Engineer: What stands out at this site on the acyloxyacyl hydrolase from Gammaproteobacteria?

Analyst: A tryptophan, whose broad ring lies among strands rich in aromatic side chains. All structures and binding effects here are inferred by computation, not observed.

Engineer: Here is the target sequence: MITLLQTLGRVVTVAAGVMPLAASASWMAGIELGRTETGGELVRLGISGPRAYALGQTGTWSWDVTPEMVVGRWSDGEYDRSVWEVGVTPLFAAHRAVSAGQIGINFGIGAHLLSAVRFEDRRLGSAFQFGDHIGVEWRSPSGRWTLGYRYQHLSNASIQPPNDGVEFHLLRLDWSF

And the starting minibinder: DDDDDELDEFLEAILYLLEAMARFLEEVLRELRRRMDDDDDDDDRKLYRAVYKQYRFVRRQIARARRILRRRR

Folding the sequences together gives this model.
Amino acid sequence: MITLLQTLGRVVTVAAGVMPLAASASWMAGIELGRTETGGELVRLGISGPRAYALGQTGTWSWDVTPEMVVGRWSDGEYDRSVWEVGVTPLFAAHRAVSAGQIGINFGIGAHLLSAVRFEDRRLGSAFQFGDHIGVEWRSPSGRWTLGYRYQHLSNASIQPPNDGVEFHLLRLDWSF
Amino acid sequence: DDDDDELDEFLEAILYLLEAMARFLEEVLRELRRRMDDDDDDDDRKLYRAVYKQYRFVRRQIARARRILRRRR
């Protein structure tokens, strides 16, 4: 466990090293609310930035990669279980201008550490989980606000069975500063 | 046609993002292999395999996106 955590820390360090930072890039902070299909709940606080690993454009789409960090808590009244988490995700996003701001898609494969390995009737197998998500988002005309929906699957990729996994439907609101 | 052009632009953006993610995962795998060459730890091997599974998934989506774009051309 401690060796795996050290290895994960080094992977995160390498990932940060291959995501170059722009000096003038903006940051975002936000809240994320989630729910499983079986009634479990999630609240996360997040911060992301700076947006600059890879900036570019394909036609009318602009794209970027942004490191995102979250802390959160999952809860479930039926089984009286809760889980605390921290996560780091390289967020890959593309946006297109529309008359009312920007619309975008995003996805990521993140690393999460959990305080427990049971949630609802699920057996998660290890404290380490990949958090894979796909999402859509809208960014206000000023760029100040971003509202998004994500579908996220967490699993340990069979690092340690059992690997039941968990899926969240997520609603997210971010403020740029 | 404008609708065809817009869909093609969207698919090309998706493909570019998937390729960027694949390149990121390649760098992670390369670093993990370097660490395993220095100190062959069981946890490092497990993590390498797990990241490789994610990488293979991304490569499959890239292949799917490329096939879709070829059919439209």
């Amino acid at each position: 466990m401690i060796t795996l955590l050290q290895t994960l820390g080094r992977v995160v360090t390498v990932a940060a090293g291959v995501m170059p930072l722009a000096a003038s890039a903006s940051w975002m902070a936000g809240i994320e609310l989630g729910r499983t299909e079986t009634g479990g709940e999630l609240v996360r606080l997040g911060i992301s930035g700076p947006r600059a690993y890879a900036l570019g454009q394909t036609g009318t789409w602009s794209w970027d990669v942004t490191p995102e960090m979250v802390v959160g808590r999952w809860s479930d009244g039926e089984y009286d279980r809760s889980v605390w988490e921290v996560g780091v995700t390289p967020l890959f996003a593309a946006h297109r201008a529309v008359s009312a701001g920007q619309i975008g898609i995003n996805f990521g494969i993140g690393a999460h550490l959990l305080s427990a390995v049971r949630f609802e009737d699920r057996r998660l197998g290890s404290a380490f989980q990949f958090g894979d998500h796909i999402g859509v988002e809208w960014r206000s005309p000023s760029g100040r606000w971003t509202l998004g929906y994500r579908y996220q699957h967490l699993s340990n990729a069979s690092i340690q069975p059992p690997n039941d996994g968990v899926e969240f439907h997520l609603l997210r609101l971010d403020w740029s500063f | 046609d404008d609708d065809d052009d817009e869909l093609d632009e969207f698919l090309e953006a998706i493909l570019y993002l998937l390729e960027a993610m694949a390149r990121f995962l390649e760098e992670v795998l390369r670093e993990l292999r370097r660490r395993m060459d220095d100190d062959d730890d069981d946890d490092d091997r497990k993590l390498y395999r797990a990241v490789y599974k994610q990488y293979r998934f991304v490569r499959r989506q890239i292949a799917r996106a490329r096939r879709i774009l070829r059919r439209r051309r």

What does the first trial show, with binder tyrosine 16 to asparagine?

Analyst: Computed binding goes up sharply, making this the current lead. Tyr16, in the binder's first helix, rests against target Trp63. Asn16 keeps that contact and adds a hydrogen bond to target Thr58, which binder Glu12 now also touches. The short amide seems to suit this polar edge.

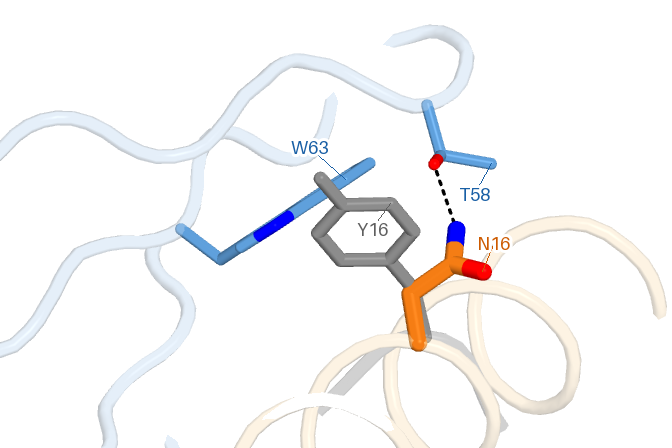
Tyrosine 16 to asparagine near target Thr58 and Trp63, with the old side chain gray, the new one orange and target residues blue. Only one of the repeated predictions is pictured each time, with dashes for its possible hydrogen bonds; a bond that most other predictions lack is treated as absent in the text.

Engineer: What about aspartate 3 to leucine with arginine 35 to methionine?

Analyst: The modelled interface deteriorates. Both sit in the first helix, and position 3 makes no lasting target contact either way. Met35 still touches target Arg10 and removes a pairing of like charges, which ought to be favorable, but binder Glu12 loses Thr58. Neither mutation can be blamed individually.

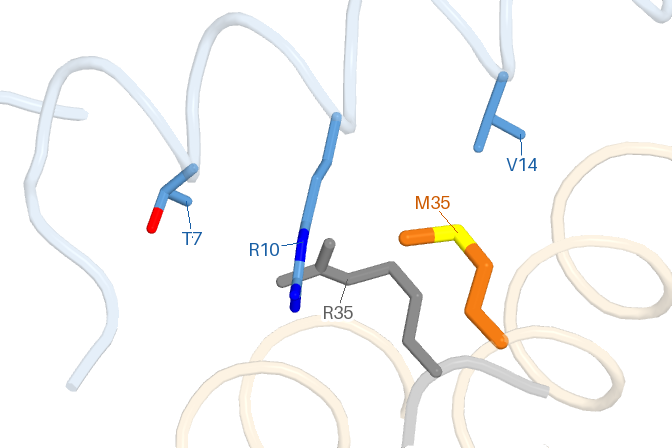
Arginine 35 to methionine near target Thr7, Arg10 and Val14.

Engineer: And glutamate 31 to alanine, in the same helix?

Analyst: It is predicted to be neutral. Either side chain meets target Val14, so the acid appears dispensable. Binder Glu12 loses Thr58 here too, without evident cost.

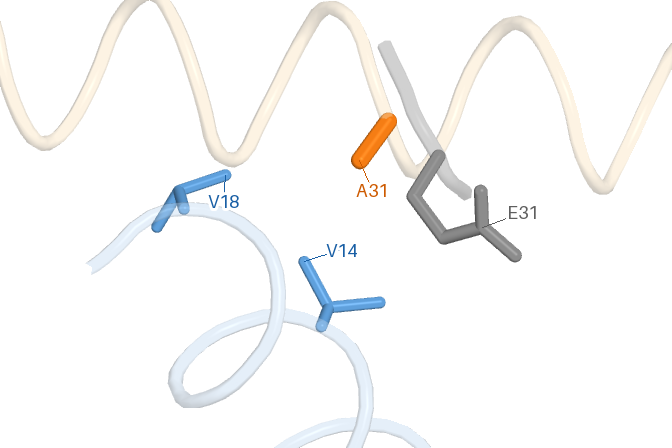
Glutamate 31 to alanine near target Val14 and Val18.

Engineer: Aspartate 43 to glycine, in the second helix?

Analyst: Computed binding stays about level. Neither residue holds a stable contact with the target in this comparison.

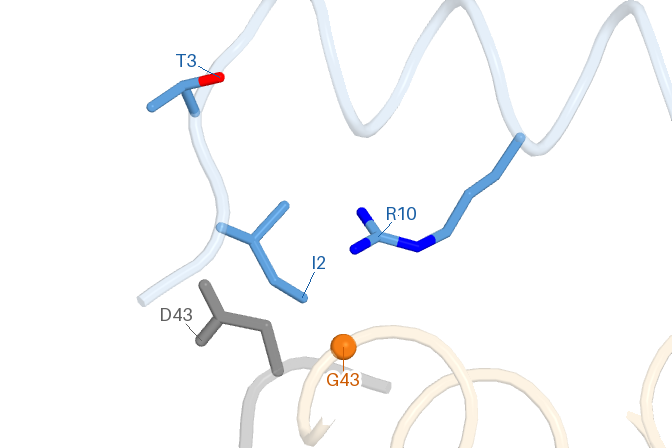
Aspartate 43 to glycine near target Ile2, Thr3 and Arg10.

Engineer: How does leucine 18 to phenylalanine fare?

Analyst: The modelled interaction is essentially unchanged, so leucine stays. Both side chains reach from the first helix to target Phe107, and the ring finds no additional partner.

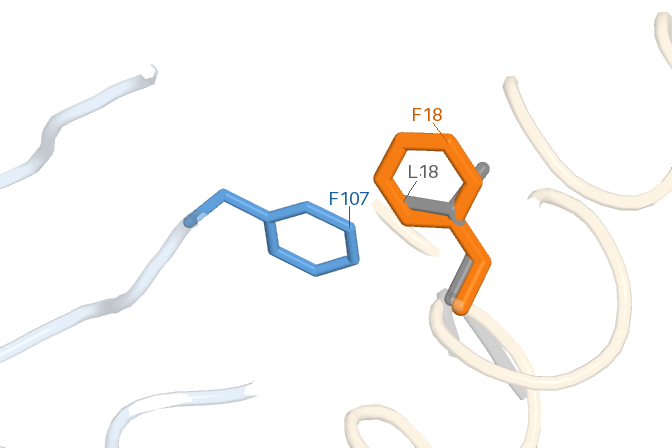
Leucine 18 to phenylalanine near target Phe107.

Engineer: What happens with asparagine 16 to phenylalanine?

Analyst: It is expected to hurt badly. Phe16 still lies against target Trp63 but cannot hydrogen-bond to Thr58. Tyrosine also lacks that bond, suggesting that a compact polar group matters more here than aromatic bulk.

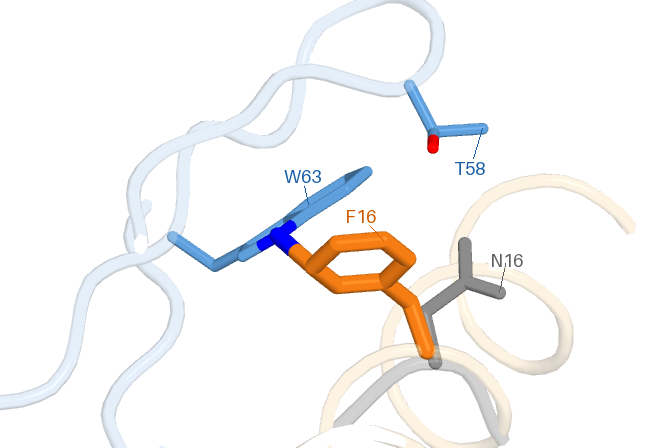
Asparagine 16 to phenylalanine near target Thr58 and Trp63.

Engineer: And alanine 13 to glycine?

Analyst: The modelled interface deteriorates severely. Ala13, in the first helix, sets its methyl group against target Trp61, while the glycine variant has no reliable predicted placement. Glycine removes that nonpolar surface and may also loosen the helix.

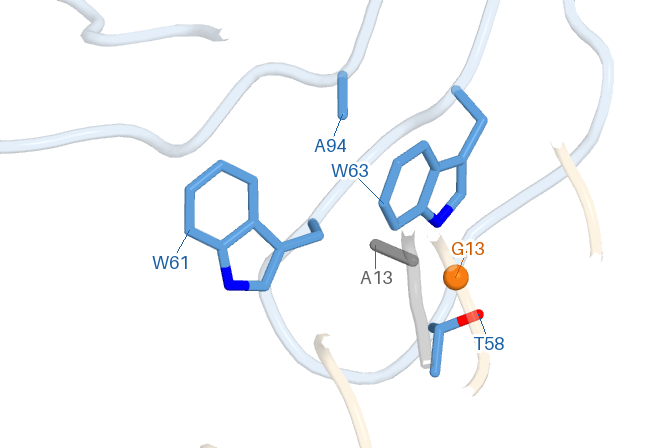
Alanine 13 to glycine near target Thr58, Trp61, Trp63 and Ala94.

Engineer: Alanine 13 to serine?

Analyst: Computed binding goes down, though less than with glycine. Ser13 still touches target Trp61, but its hydroxyl gains no hydrogen bond to the target. Burying a polar group against that ring is probably costly.

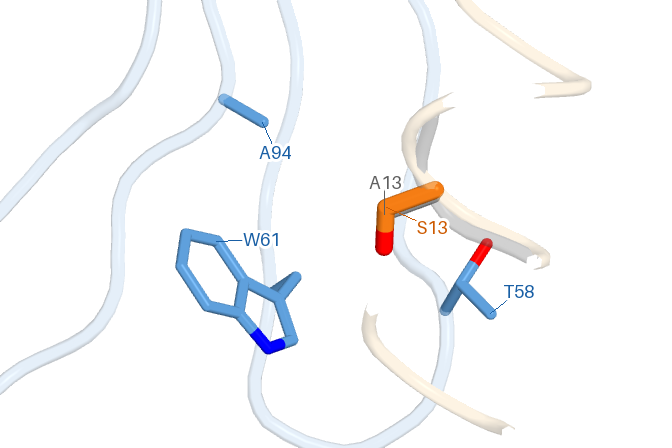
Alanine 13 to serine near target Thr58, Trp61 and Ala94.

Engineer: What does lysine 53 to phenylalanine do?

Analyst: It is predicted to be deleterious. From the second helix, Lys53 hydrogen-bonds to the backbone of Ala157 in a target loop. Phe53 finds no consistent partner, perhaps leaving a greasy ring exposed.

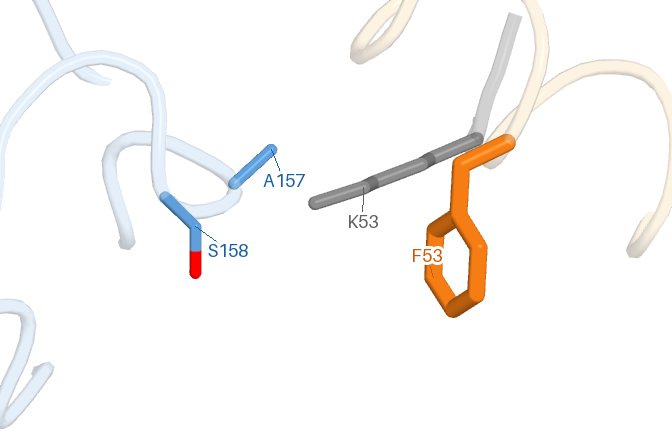
Lysine 53 to phenylalanine near target Ala157 and Ser158.

Engineer: And leucine 47 to isoleucine, also in the second helix?

Analyst: The modelled interaction gets weaker. Leu47 nestles against target Phe128, whereas Ile47 only grazes Ile159. Both are hydrophobic, but isoleucine branches closer to the backbone, which likely spoils the fit.

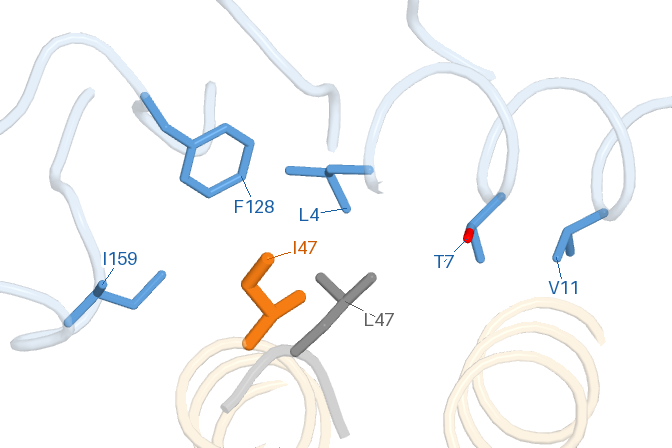
Leucine 47 to isoleucine near target Leu4, Thr7, Val11, Phe128 and Ile159.

Engineer: What about glutamate 9 to lysine with lysine 53 to tyrosine?

Analyst: Computed binding goes down steeply. Glu9, in the first helix, touches target Gly59 and hydrogen-bonds to both the backbone and side chain of Thr60. Lys9 keeps only the Gly59 contact, while Tyr53 merely brushes target Ala157 without a hydrogen bond. Both mutations remove polar interactions, and their costs cannot be separated.

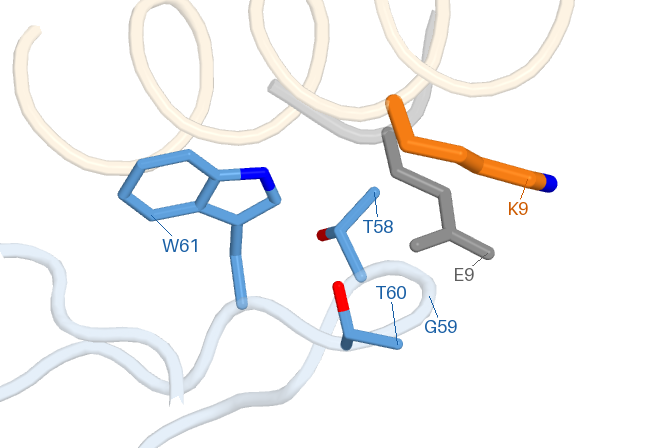
Glutamate 9 to lysine near target Thr58, Gly59, Thr60 and Trp61.

Engineer: Alanine 50 to glycine?

Analyst: The modelled interface improves, and this becomes the current lead, retaining Asn16. Ala50, in the second helix, presses against target Phe130 and Ile159, whereas Gly50 only skims those residues and Ala157. The contacts do not explain the gain, though losing the methyl might relieve crowding.

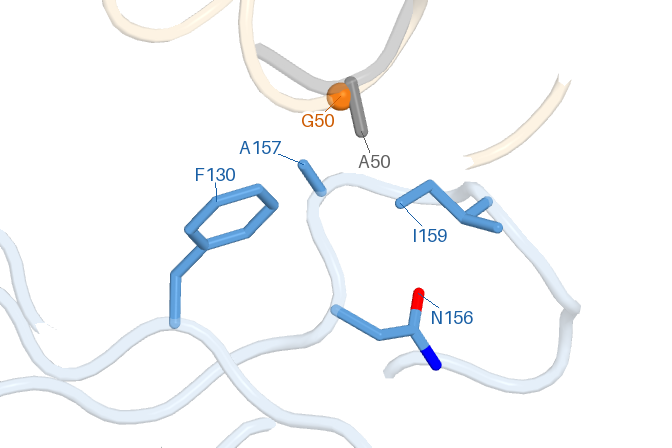
Alanine 50 to glycine near target Phe130, Asn156, Ala157 and Ile159.

Engineer: How do glutamate 31 to alanine and aspartate 43 to glycine fare together?

Analyst: The pair is predicted to be neutral. Position 31's contact with target Val14 becomes faint, and position 43 loses the contact it has with target Thr3 in the current lead. Binder Lys46 gains a hydrogen bond to target Gln160, without a net benefit.

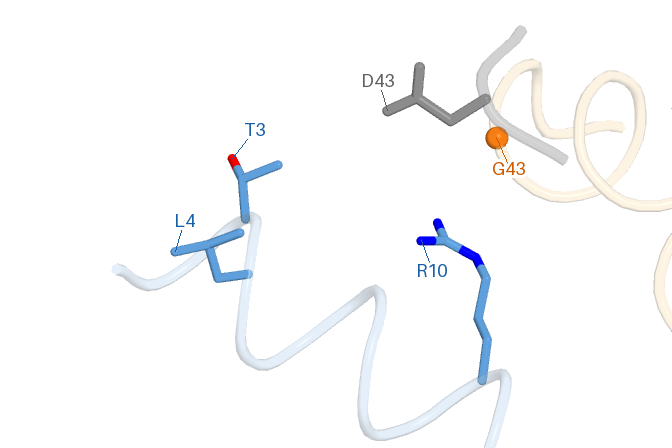
Aspartate 43 to glycine near target Thr3, Leu4 and Arg10.

Engineer: And lysine 53 to glutamate?

Analyst: Computed binding hardly moves. Glu53 gives up both the packing and the hydrogen bond with target Ala157, and binder Arg35 loses contact with Arg10. That bond therefore seems dispensable, and phenylalanine's penalty more likely reflects its hydrophobic ring. Lysine stays.

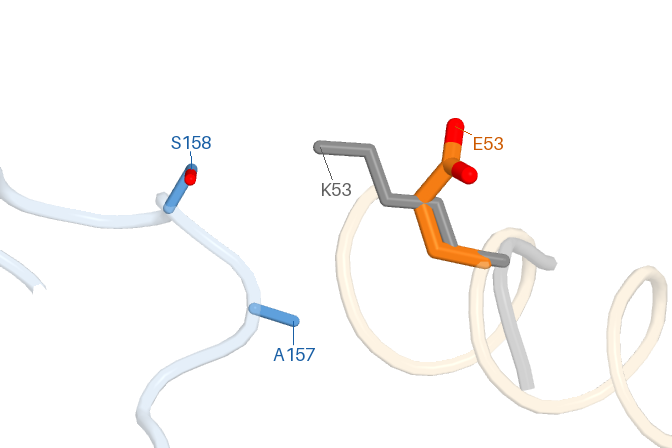
Lysine 53 to glutamate near target Ala157 and Ser158.

Engineer: What about alanine 13 to valine with glutamate 31 to alanine?

Analyst: Together they are expected to help, and both enter the current lead. Val13 keeps target Trp61 and also reaches Thr58, while Ala31 lets go of Val14. Binder Glu9 gains contact with Thr58 and Trp61, although binder Glu6 loses its salt bridge to Arg96 and binder Leu17 loses Ala94. Since Ala31 is neutral in earlier trials, valine's fuller nonpolar packing is the likelier cause, but valine is not tested alone.

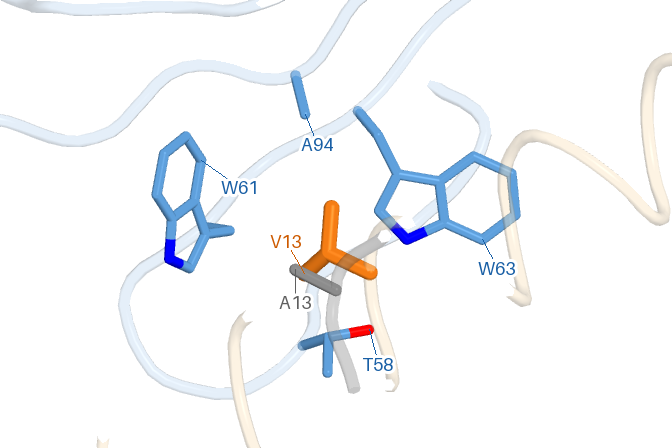
Alanine 13 to valine near target Thr58, Trp61, Trp63 and Ala94.

Engineer: And aspartate 43 to glycine with glutamine 61 to leucine?

Analyst: The modelled interaction stays much the same, so neither is kept. In the second helix, position 43 goes from no stable contact to grazing target Arg10, and binder position 61 engages nothing consistently either way. Binder Ile14 loses target Phe107.

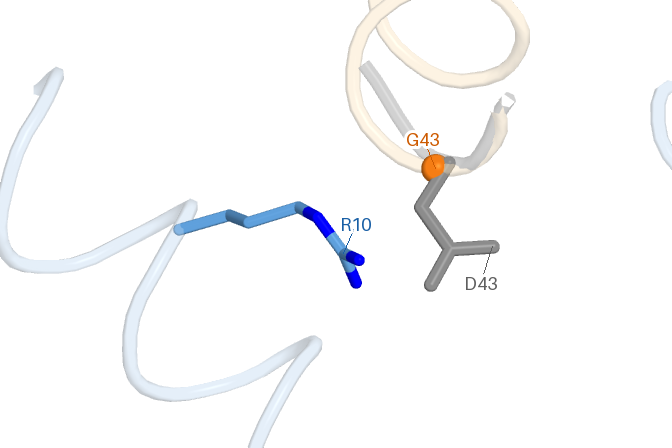
Aspartate 43 to glycine near target Arg10, with the old binder laid onto the new pose.

Engineer: Which design is best overall?

Analyst: The one carrying Val13, Asn16, Ala31 and Gly50. Its computed binding is far above that of the start, and its interface is confidently predicted.

Its sequence is: DDDDDELDEFLEVILNLLEAMARFLEEVLRALRRRMDDDDDDDDRKLYRGVYKQYRFVRRQIARARRILRRRR

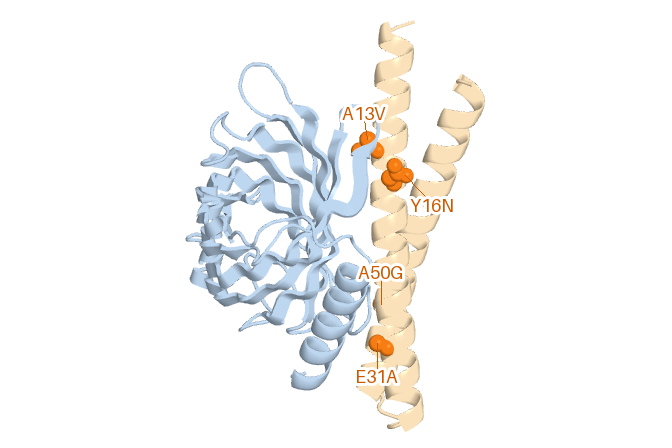
The final complex, with the target pale blue, the binder pale orange and side chains that differ from the start as orange spheres.

Engineer: So what does this target want from a binder?

Analyst: The predictions favor a hydrophobic face with well-placed polar groups at its edges. In the binder's first helix, Phe10, Val13, Ile14, Leu17, Ala20, Met21 and Phe24 cover the target surface around Trp61, Trp63, Phe92, Ile105 and Phe107. In the second, Leu47 meets target Phe128, Val51 meets Phe130, and Gln54 hydrogen-bonds to Asp132. Of these, only positions 13 and 47 are tested by mutation.

The favored choices are a small nonpolar side chain at binder position 13, leucine at 47 and glycine at 50, with Asn16 and Glu9 hydrogen-bonding to target Thr58 and Thr60, respectively. Positions 31 and 43 look tolerant, and 53 accepts either charge. The predictions argue against aromatics at 16 or 53, glycine or serine at 13, isoleucine at 47 and, less certainly, lysine at 9.